The target is a DUF4911 domain-containing protein from Capnocytophaga canimorsus, possibly just one domain of it: MFWFRNYFEWNKMGFLIKINSFFGKNYMVSDIQTIVFQSYGFKIIKNNGNEKTFCLKHITAESKQRLFDILKSYKGITFISAE

The starting binder is a 126-residue nanobody: AVQLQASGGGFVQPGGSLRLSCAASGFISSNDVMGWFRQAPGKEREFVSAISWGSGRRYYADSVKGRFTISRDNSKNTVYLQMNSLRAEDTATYYCARLYNSSLFYLGLVSGYDVWGQGTQVTVSS

Predicted starting complex, target first:
């Protein structure tokens, strides 16, 4: 049931992510400048200045860690943790 | 004009600790960010940590999270970087810098910082 489920699909060029939303978001890795990890989620900052925050408050620790590991595997992105 | 003076570098064995200081002369706005960058020989200057001057919100590069702690003392106009569990790969010249009128877009970008201190050398060697 993809309309109401969280969804993450990826390859070496980018990913499709749907979390707490009706529609998924497509990202090309080459468009991303920075990913900021936060207490309950993360923020994507694109090279053009656009930002999107994803809340992971209700995602299992295992799924969150796997998502972060996949995101951190990309080259050319600056990864920052906020406290 | 703001001037920054970094200090506290030295030689330390792996697993050791150092505390860096960055004293600012001049006005630091509550909207500014104070950051630490480092540069190893033959490498580009890279983001380490930053603190929002007003809110005190702290930011860390993924490689140092859990080992380094940034803090500030507004009364002394000074930023600190406590470096614990030091590793050989932390060997670098460390620079403090000011990001005017902060933006997350520039937080990890050298080009966003308009004032730089002189470097202080940190060497981690067995």
């Amino acid at each position: 049931m993809f309309w109401f489920r969280n969804y993450f699909e990826w390859n070496k060029m980018g990913f499709l992510i749907k979390i707490n939303s009706f529609f998924g978001k497509n990202y090309m890795v080459s468009d991303i400048q920075t990913i900021v990890f936060q207490s309950y989620g993360f923020k994507i900052i694109k090279n053009n200045g656009n930002e999107k925050t994803f809340c992971l408050k209700h995602i299992t620790a295992e799924s969150k860690q796997r998502l972060f590991d996949i995101l951190k595997s990309y080259k050319g992105i600056t990864f920052i943790s906020a406290e | 004009a703001v001037q920054l003076q970094a200090s506290g570098g030295g030689f330390v064995q792996p697993g050791g600790s150092l505390r860096l200081s960055c004293a600012a002369s001049g006005f630091i706005s509550s909207n500014d960010v104070m950051g630490w960058f480092r540069q190893a020989p033959g490498k580009e200057r890279e983001f380490v940590s930053a603190i929002s001057w007003g809110s005190g919100r702290r930011y860390y590069a993924d490689s140092v999270k859990g080992r380094f702690t940034i803090s500030r003392d507004n009364s002394k106009n000074t930023v600190y970087l406590q470096m614990n569990s030091l590793r050989a790969e932390d060997t670098a010249t460390y620079y403090c810098a000011r990001l005017y009128n902060s933006s997350l877009f520039y937080l990890g970008l050298v080009s966003g910082y308009d004032v730089w201190g002189q470097g202080t050398q940190v060497t981690v060697s067995s």

The site consists mostly of target strands. In the starting complex, the binder's Arg58 (CDR2) and Tyr60 (framework) form backbone-to-backbone hydrogen bonds with the target's Glu83 and Ser81, respectively, while binder Phe47, Tyr59 and Leu107 gather around target Ile80. Framework Asp62 makes a salt bridge to Lys72 on a target helix, and CDR3 also reaches the target's Gln33, Lys43 and Gly49.

All structures and binding outcomes here are computed, not measured. Numbering runs sequentially along each chain and follows no antibody scheme. Each round mutates the best design so far, which I call the incumbent.

Round 1 is R58Q, in CDR2, and the modeled complex suggests that it greatly loosens binding compared with the starting design. Besides its backbone hydrogen bond, Arg58 has a salt bridge with target Glu83. Glutamine is polar but neutral, so losing the charge pairing is a plausible cause. The variant cannot be placed reliably on the target, which leaves its contacts unknown.

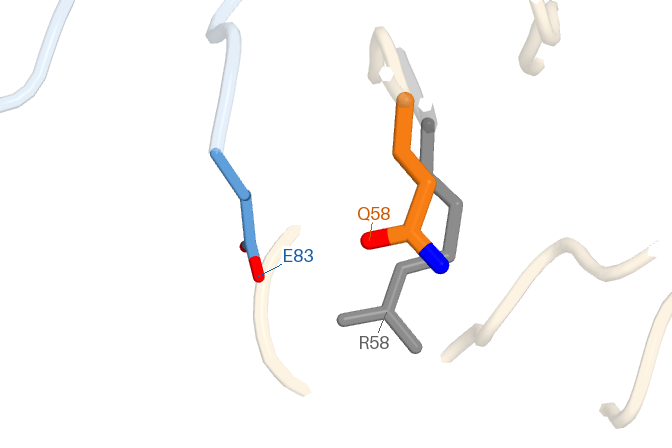
R58Q beside target Glu83, with the old side chain in gray, the new one in orange and the target in blue. Only one of the repeated predictions is pictured each time, with dashes for its possible hydrogen bonds; only those that persist from model to model count as bonds in the text.

Carrying F105L in CDR3, the round 2 complex is predicted to be less stable than the incumbent. Phe105 hydrogen-bonds through its backbone to target Gln33 and rests against both Gln33 and Gly49. Leucine keeps the hydrogen bond and the Gly49 contact but no longer packs against Gln33, and binder Leu104 loses touch with target Lys43. A flat ring may fit this surface better than a branched side chain.

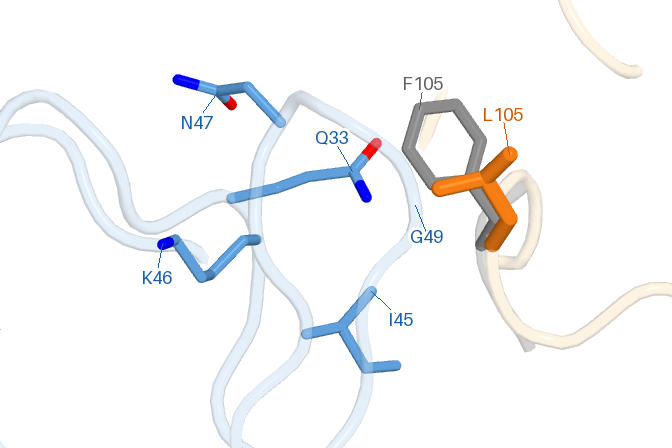
F105L with target Gln33, Ile45, Lys46, Asn47 and Gly49.

Where Y59E is made in round 3, the binder's predicted affinity drops sharply. This CDR2 tyrosine lies against target Ile80 and Ala82, both nonpolar. No dependable pose emerges for the glutamate variant, but burying a charge there in place of an aromatic ring is likely to be costly.

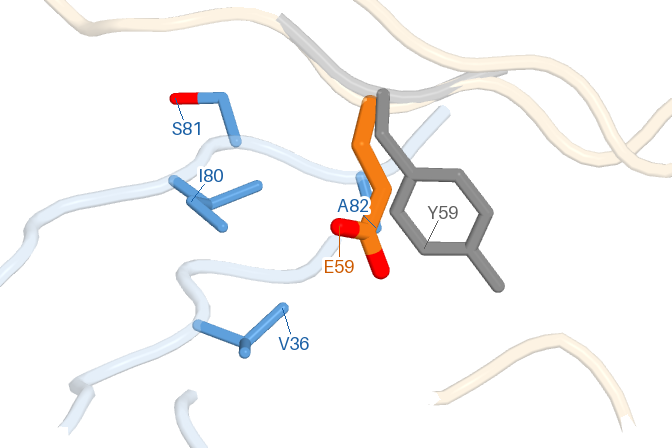
Y59E laid onto the incumbent's pose, with target Val36, Ile80, Ser81 and Ala82.

Round 4 tries F105H, and the model suggests essentially unchanged binding, so the incumbent stays. Histidine retains the backbone hydrogen bond to target Gln33 and the contact with Gly49, but not the packing against Gln33. Elsewhere, binder Asp62 gains contact with target Phe79, and Arg58 loses its salt bridge to target Glu83. Since leucine gives up the same Gln33 packing and fares worse, that contact alone cannot explain round 2.

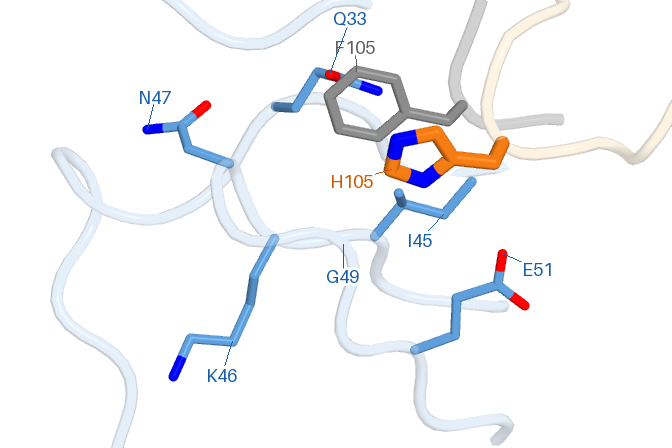
F105H among target residues including Gln33, Ile45, Gly49 and Glu51.

With L109I in CDR3, the round 5 complex appears less stable in the model than the incumbent. Leu109 leans on target Gln33, whereas the isoleucine variant has no trustworthy placement. The two side chains are equal in size, but isoleucine branches closer to the backbone, so the penalty may come from shape or loop conformation.

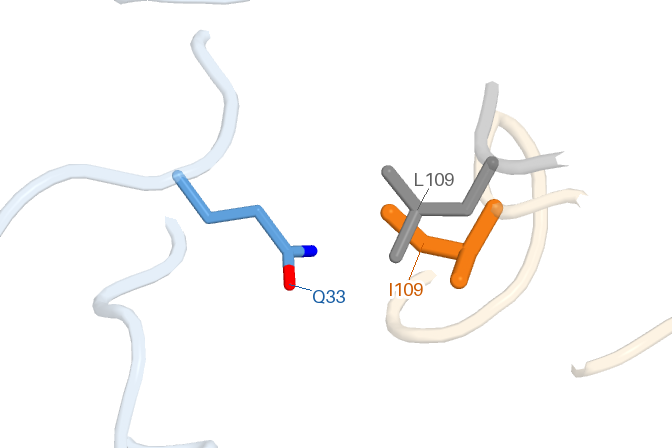
L109I next to target Gln33.

In round 6, R58D sends predicted affinity steeply down. Aspartate puts a negative charge where arginine pairs with the target's negative Glu83. Repulsion is a reasonable guess, although there is no reliable pose to inspect, and neutral glutamine also does badly without it.

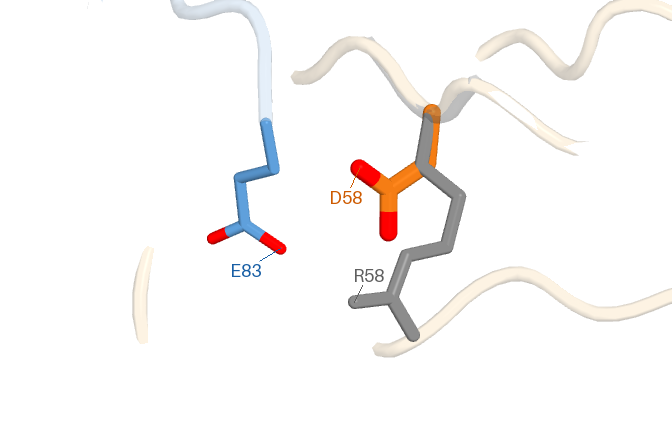
R58D superimposed on the incumbent's pose, near target Glu83.

Round 7 combines R57Y and R58H in CDR2, and the modeled complex points to much looser binding. In the incumbent, Arg57 only grazes target Glu83, while Arg58 holds it by backbone and charge. Histidine is shorter and mostly neutral, so it is probably a poor substitute. Still, the variant's position is uncertain, and this round cannot divide the blame between the mutations.

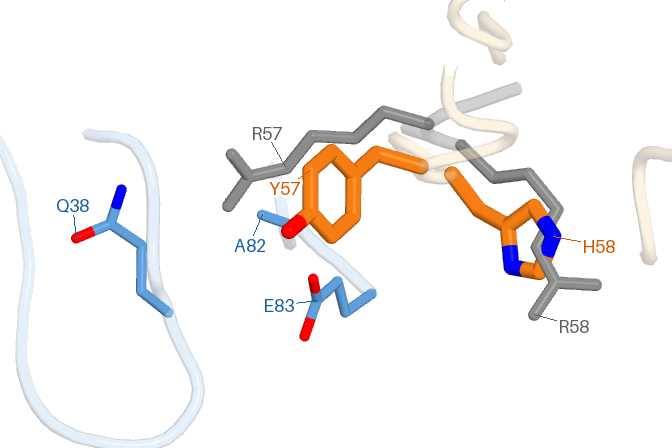
R57Y and R58H with target Gln38, Ala82 and Glu83.

Carrying F105Y, the round 8 complex is predicted to be more stable than the incumbent. Tyrosine preserves phenylalanine's contacts with target Gln33 and Gly49, adds packing against Ile45, and hydrogen-bonds to the backbone of Asn47 in a target loop. The likely advantage is that the ring stays while its new hydroxyl finds a polar partner. This variant becomes the incumbent.

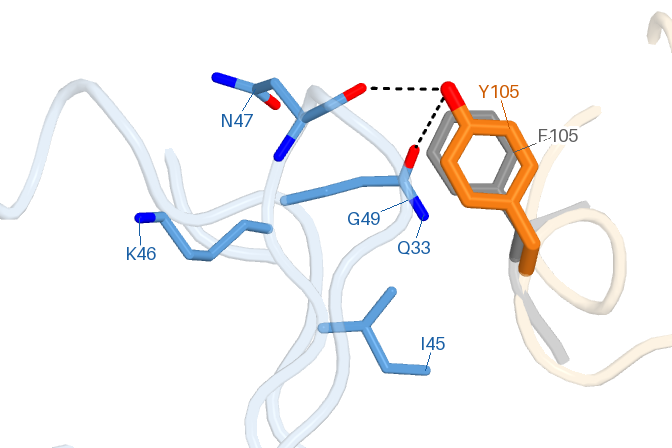
F105Y with target Gln33, Ile45, Lys46, Asn47 and Gly49.

Where R58Y is made in round 9, computed affinity slips. Arginine and tyrosine both make the backbone hydrogen bond to target Glu83, and this incumbent's model shows no salt bridge there to lose. The contacts therefore don't explain the drop, though a looser electrostatic attraction could favor arginine.

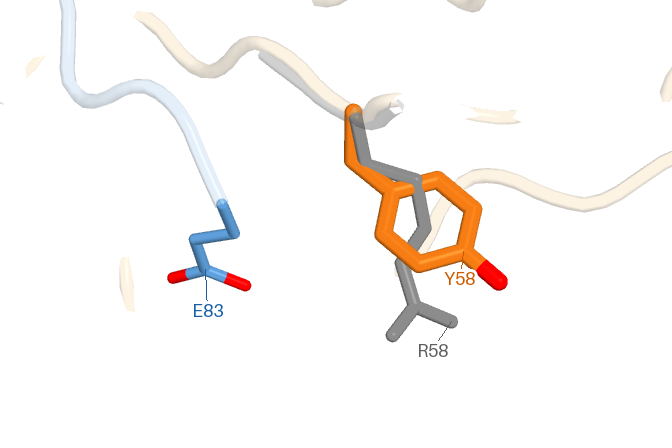
R58Y beside target Glu83.

Round 10 brings G108P in CDR3, which the modeled complex suggests tightens binding. Gly108 hardly reaches target Ile80, but proline sits against both Ile80 and Thr78, while binder Leu107 gives up its own Ile80 contact. Proline supplies nonpolar surface where glycine has no side chain, which probably accounts for the gain, and it may also restrain the loop. G108P is carried forward with F105Y.

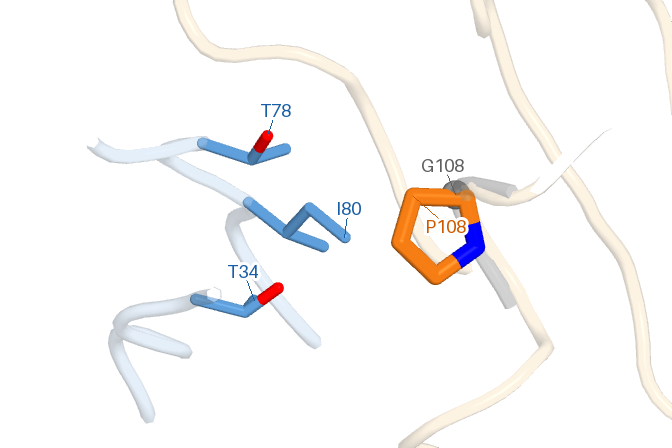
G108P with target Thr34, Thr78 and Ile80.

With R57L and Y59N together, the round 11 complex appears far less stable in the prediction. Arg57 only brushes target Ala82 and Glu83, while Tyr59 covers Ile80 and Ala82, and the variant has no credible pose. A small, polar asparagine would be expected to cover that patch poorly, but either mutation could contribute.

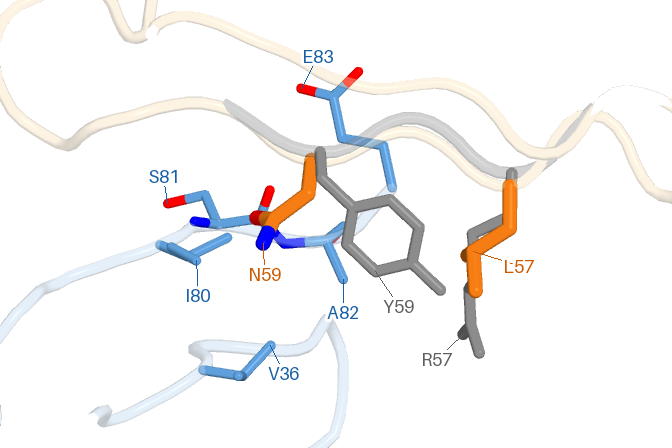
R57L and Y59N laid onto the incumbent's pose, with target Val36 and Ile80 through Glu83.

Round 12 pairs I28L in CDR1 with Y100P in CDR3, and predicted affinity climbs. Neither position touches the target consistently, before or after, yet binder Leu107 regains its contact with target Ile80. An indirect effect on loop shape is possible, though the contacts reveal no mechanism and neither mutation can be credited alone. Both join the incumbent.

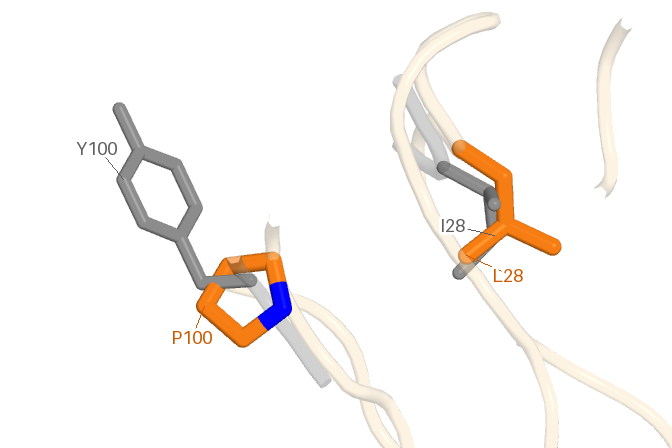
I28L and Y100P, with no target residue near enough to draw.

For Y59M in round 13, the model suggests much weaker binding than the incumbent's. Tyrosine's packing against target Ile80 and Ala82 gives way to a complex with no well-defined pose. Methionine is nonpolar, so hydrophobicity alone seems insufficient. Taken with Y59E, this points to a need for tyrosine's broad, rigid ring.

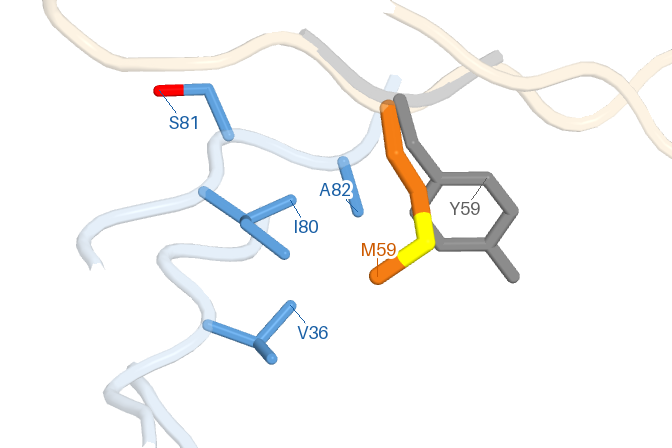
Y59M superimposed on the incumbent's pose, with target Val36, Ile80, Ser81 and Ala82.

Carrying R57T, the modeled complex in round 14 appears about as stable as the incumbent, which is retained. Arginine skims target Gln38, Ala82 and Glu83, and threonine still skims the latter two. Unlike its neighbor at 58, position 57 seems able to do without a positive charge.

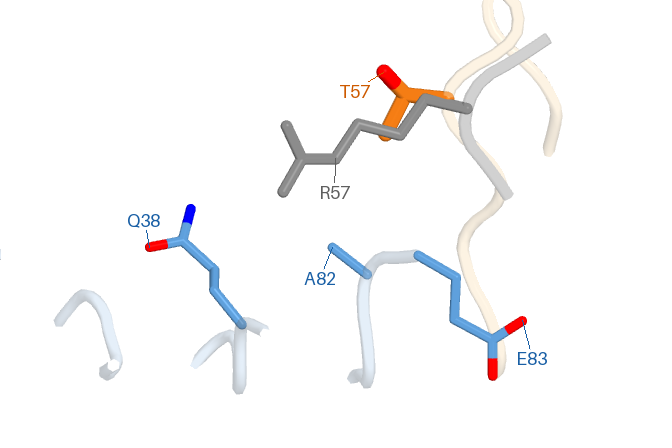
R57T with target Gln38, Ala82 and Glu83.

Round 15 makes R58Y on the current incumbent, and expected affinity falls a long way. Here Arg58 does have its salt bridge to target Glu83. Tyrosine keeps the backbone hydrogen bond and lies against the glutamate, but cannot pair with its charge. The binder also shifts, and its Leu107 comes off target Ile80. These losses may be why the penalty exceeds that in round 9.

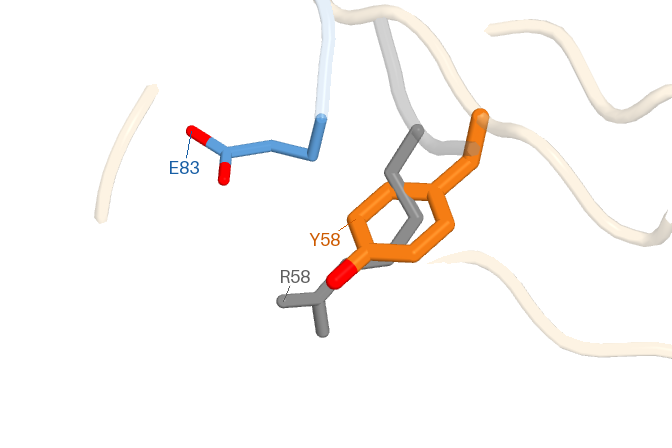
R58Y next to target Glu83.

Round 16 tests R57Y alone, and the model suggests that it loosens binding severely. Arg57 has only glancing contacts with target Gln38, Ala82 and Glu83, and the variant cannot be placed with confidence. Since threonine is tolerated, the trouble is more plausibly the bulky ring than the missing arginine. It also means that round 7 cannot be pinned on R58H.

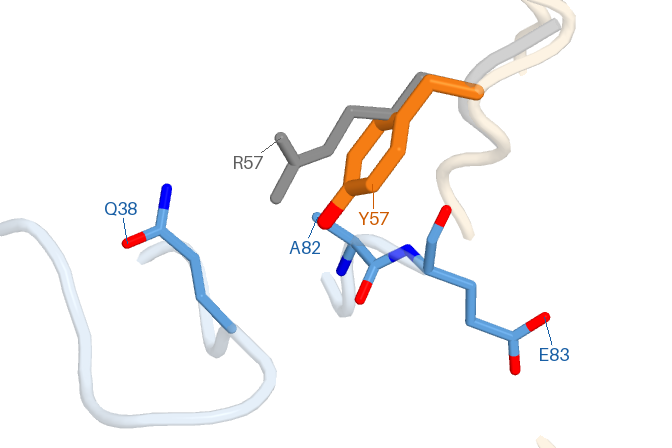
R57Y laid onto the incumbent's pose, with target Gln38, Ala82 and Glu83.

With R58Q and P108T, the round 17 complex is computed to be far less stable than the incumbent. Gln58 keeps the backbone hydrogen bond to target Glu83 without the salt bridge, and Thr108 touches target Thr78 and Ile80 as proline does. Binder Tyr59 and Leu107 both lose contact with Ile80. Round 1 makes R58Q the likelier culprit, but P108T is not tested alone.

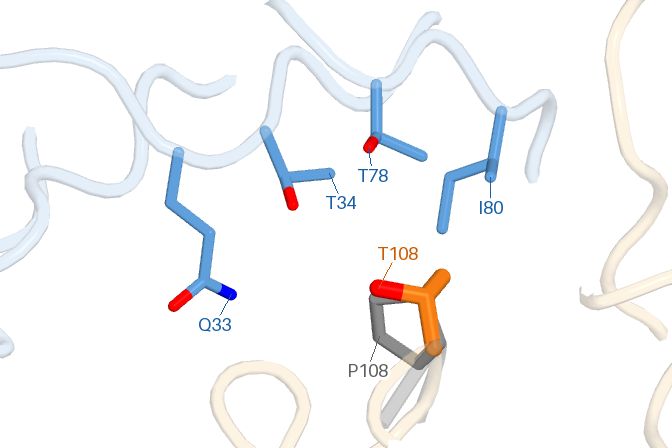
P108T with target Gln33, Thr34, Thr78 and Ile80.

Where P108V is made in round 18, predicted affinity is roughly preserved, and proline stays. Valine meets the same target residues, Thr78 and Ile80, although binder Tyr59 and Leu107 again lose their Ile80 contacts. Filling this space with a compact side chain therefore seems to matter more than proline's particular backbone constraint.

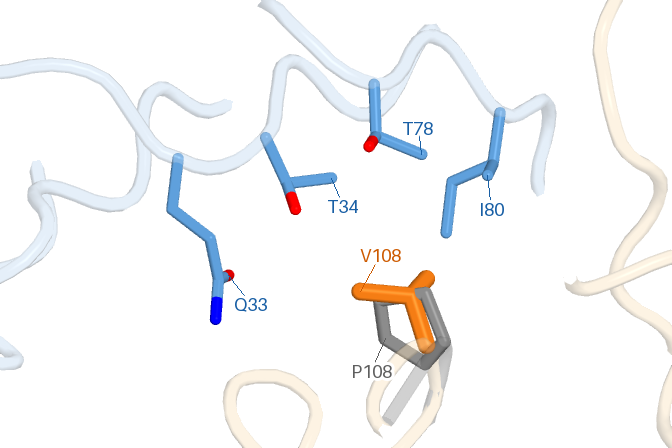
P108V with target Gln33, Thr34, Thr78 and Ile80.

The best design overall is the round 12 incumbent, carrying I28L, Y100P, F105Y and G108P. It is predicted to bind far better than the start, with a confidently modeled interface.

Its sequence is: AVQLQASGGGFVQPGGSLRLSCAASGFLSSNDVMGWFRQAPGKEREFVSAISWGSGRRYYADSVKGRFTISRDNSKNTVYLQMNSLRAEDTATYYCARLPNSSLYYLPLVSGYDVWGQGTQVTVSS

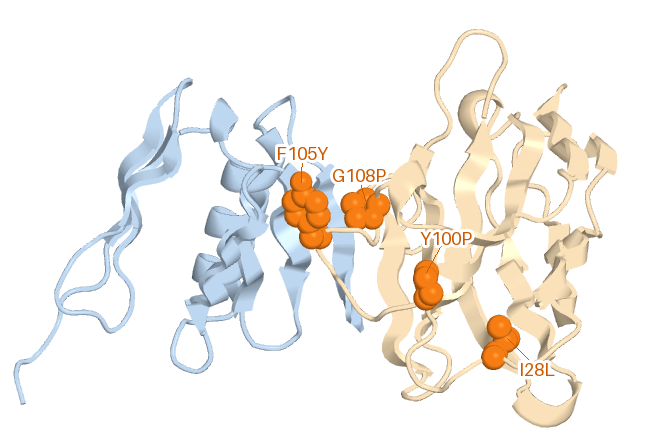
The whole final complex, with the target in pale blue, the binder in pale orange and side chains that differ from the start as orange spheres.

For this target, the predictions favor a binder that pairs its backbone with the C-terminal strand. In the final model, binder Arg58, Tyr60 and Asp62 bond this way to target Glu83, Ser81 and Phe79, respectively. Asp62 also bridges to target Lys72, Lys65 hydrogen-bonds to target Ser81, and Phe47 helps cover target Ile80, though no round tests these framework residues.

In the binder's loops, the preferred side chains are arginine at 58 facing the acidic Glu83, tyrosine at 59 over the nonpolar Ile80 and Ala82, and a compact proline or valine at 108 against Thr78 and Ile80. Position 105 favors an aromatic ring, ideally tyrosine, which can reach the target's Asn47 backbone. Leucine is preferred to isoleucine at 109, and Leu28 and Pro100 are supported only as a pair. The predictions argue against neutral or acidic residues at 58, giving up the ring at 59 or 105, tyrosine at 57, and leaving 108 as glycine.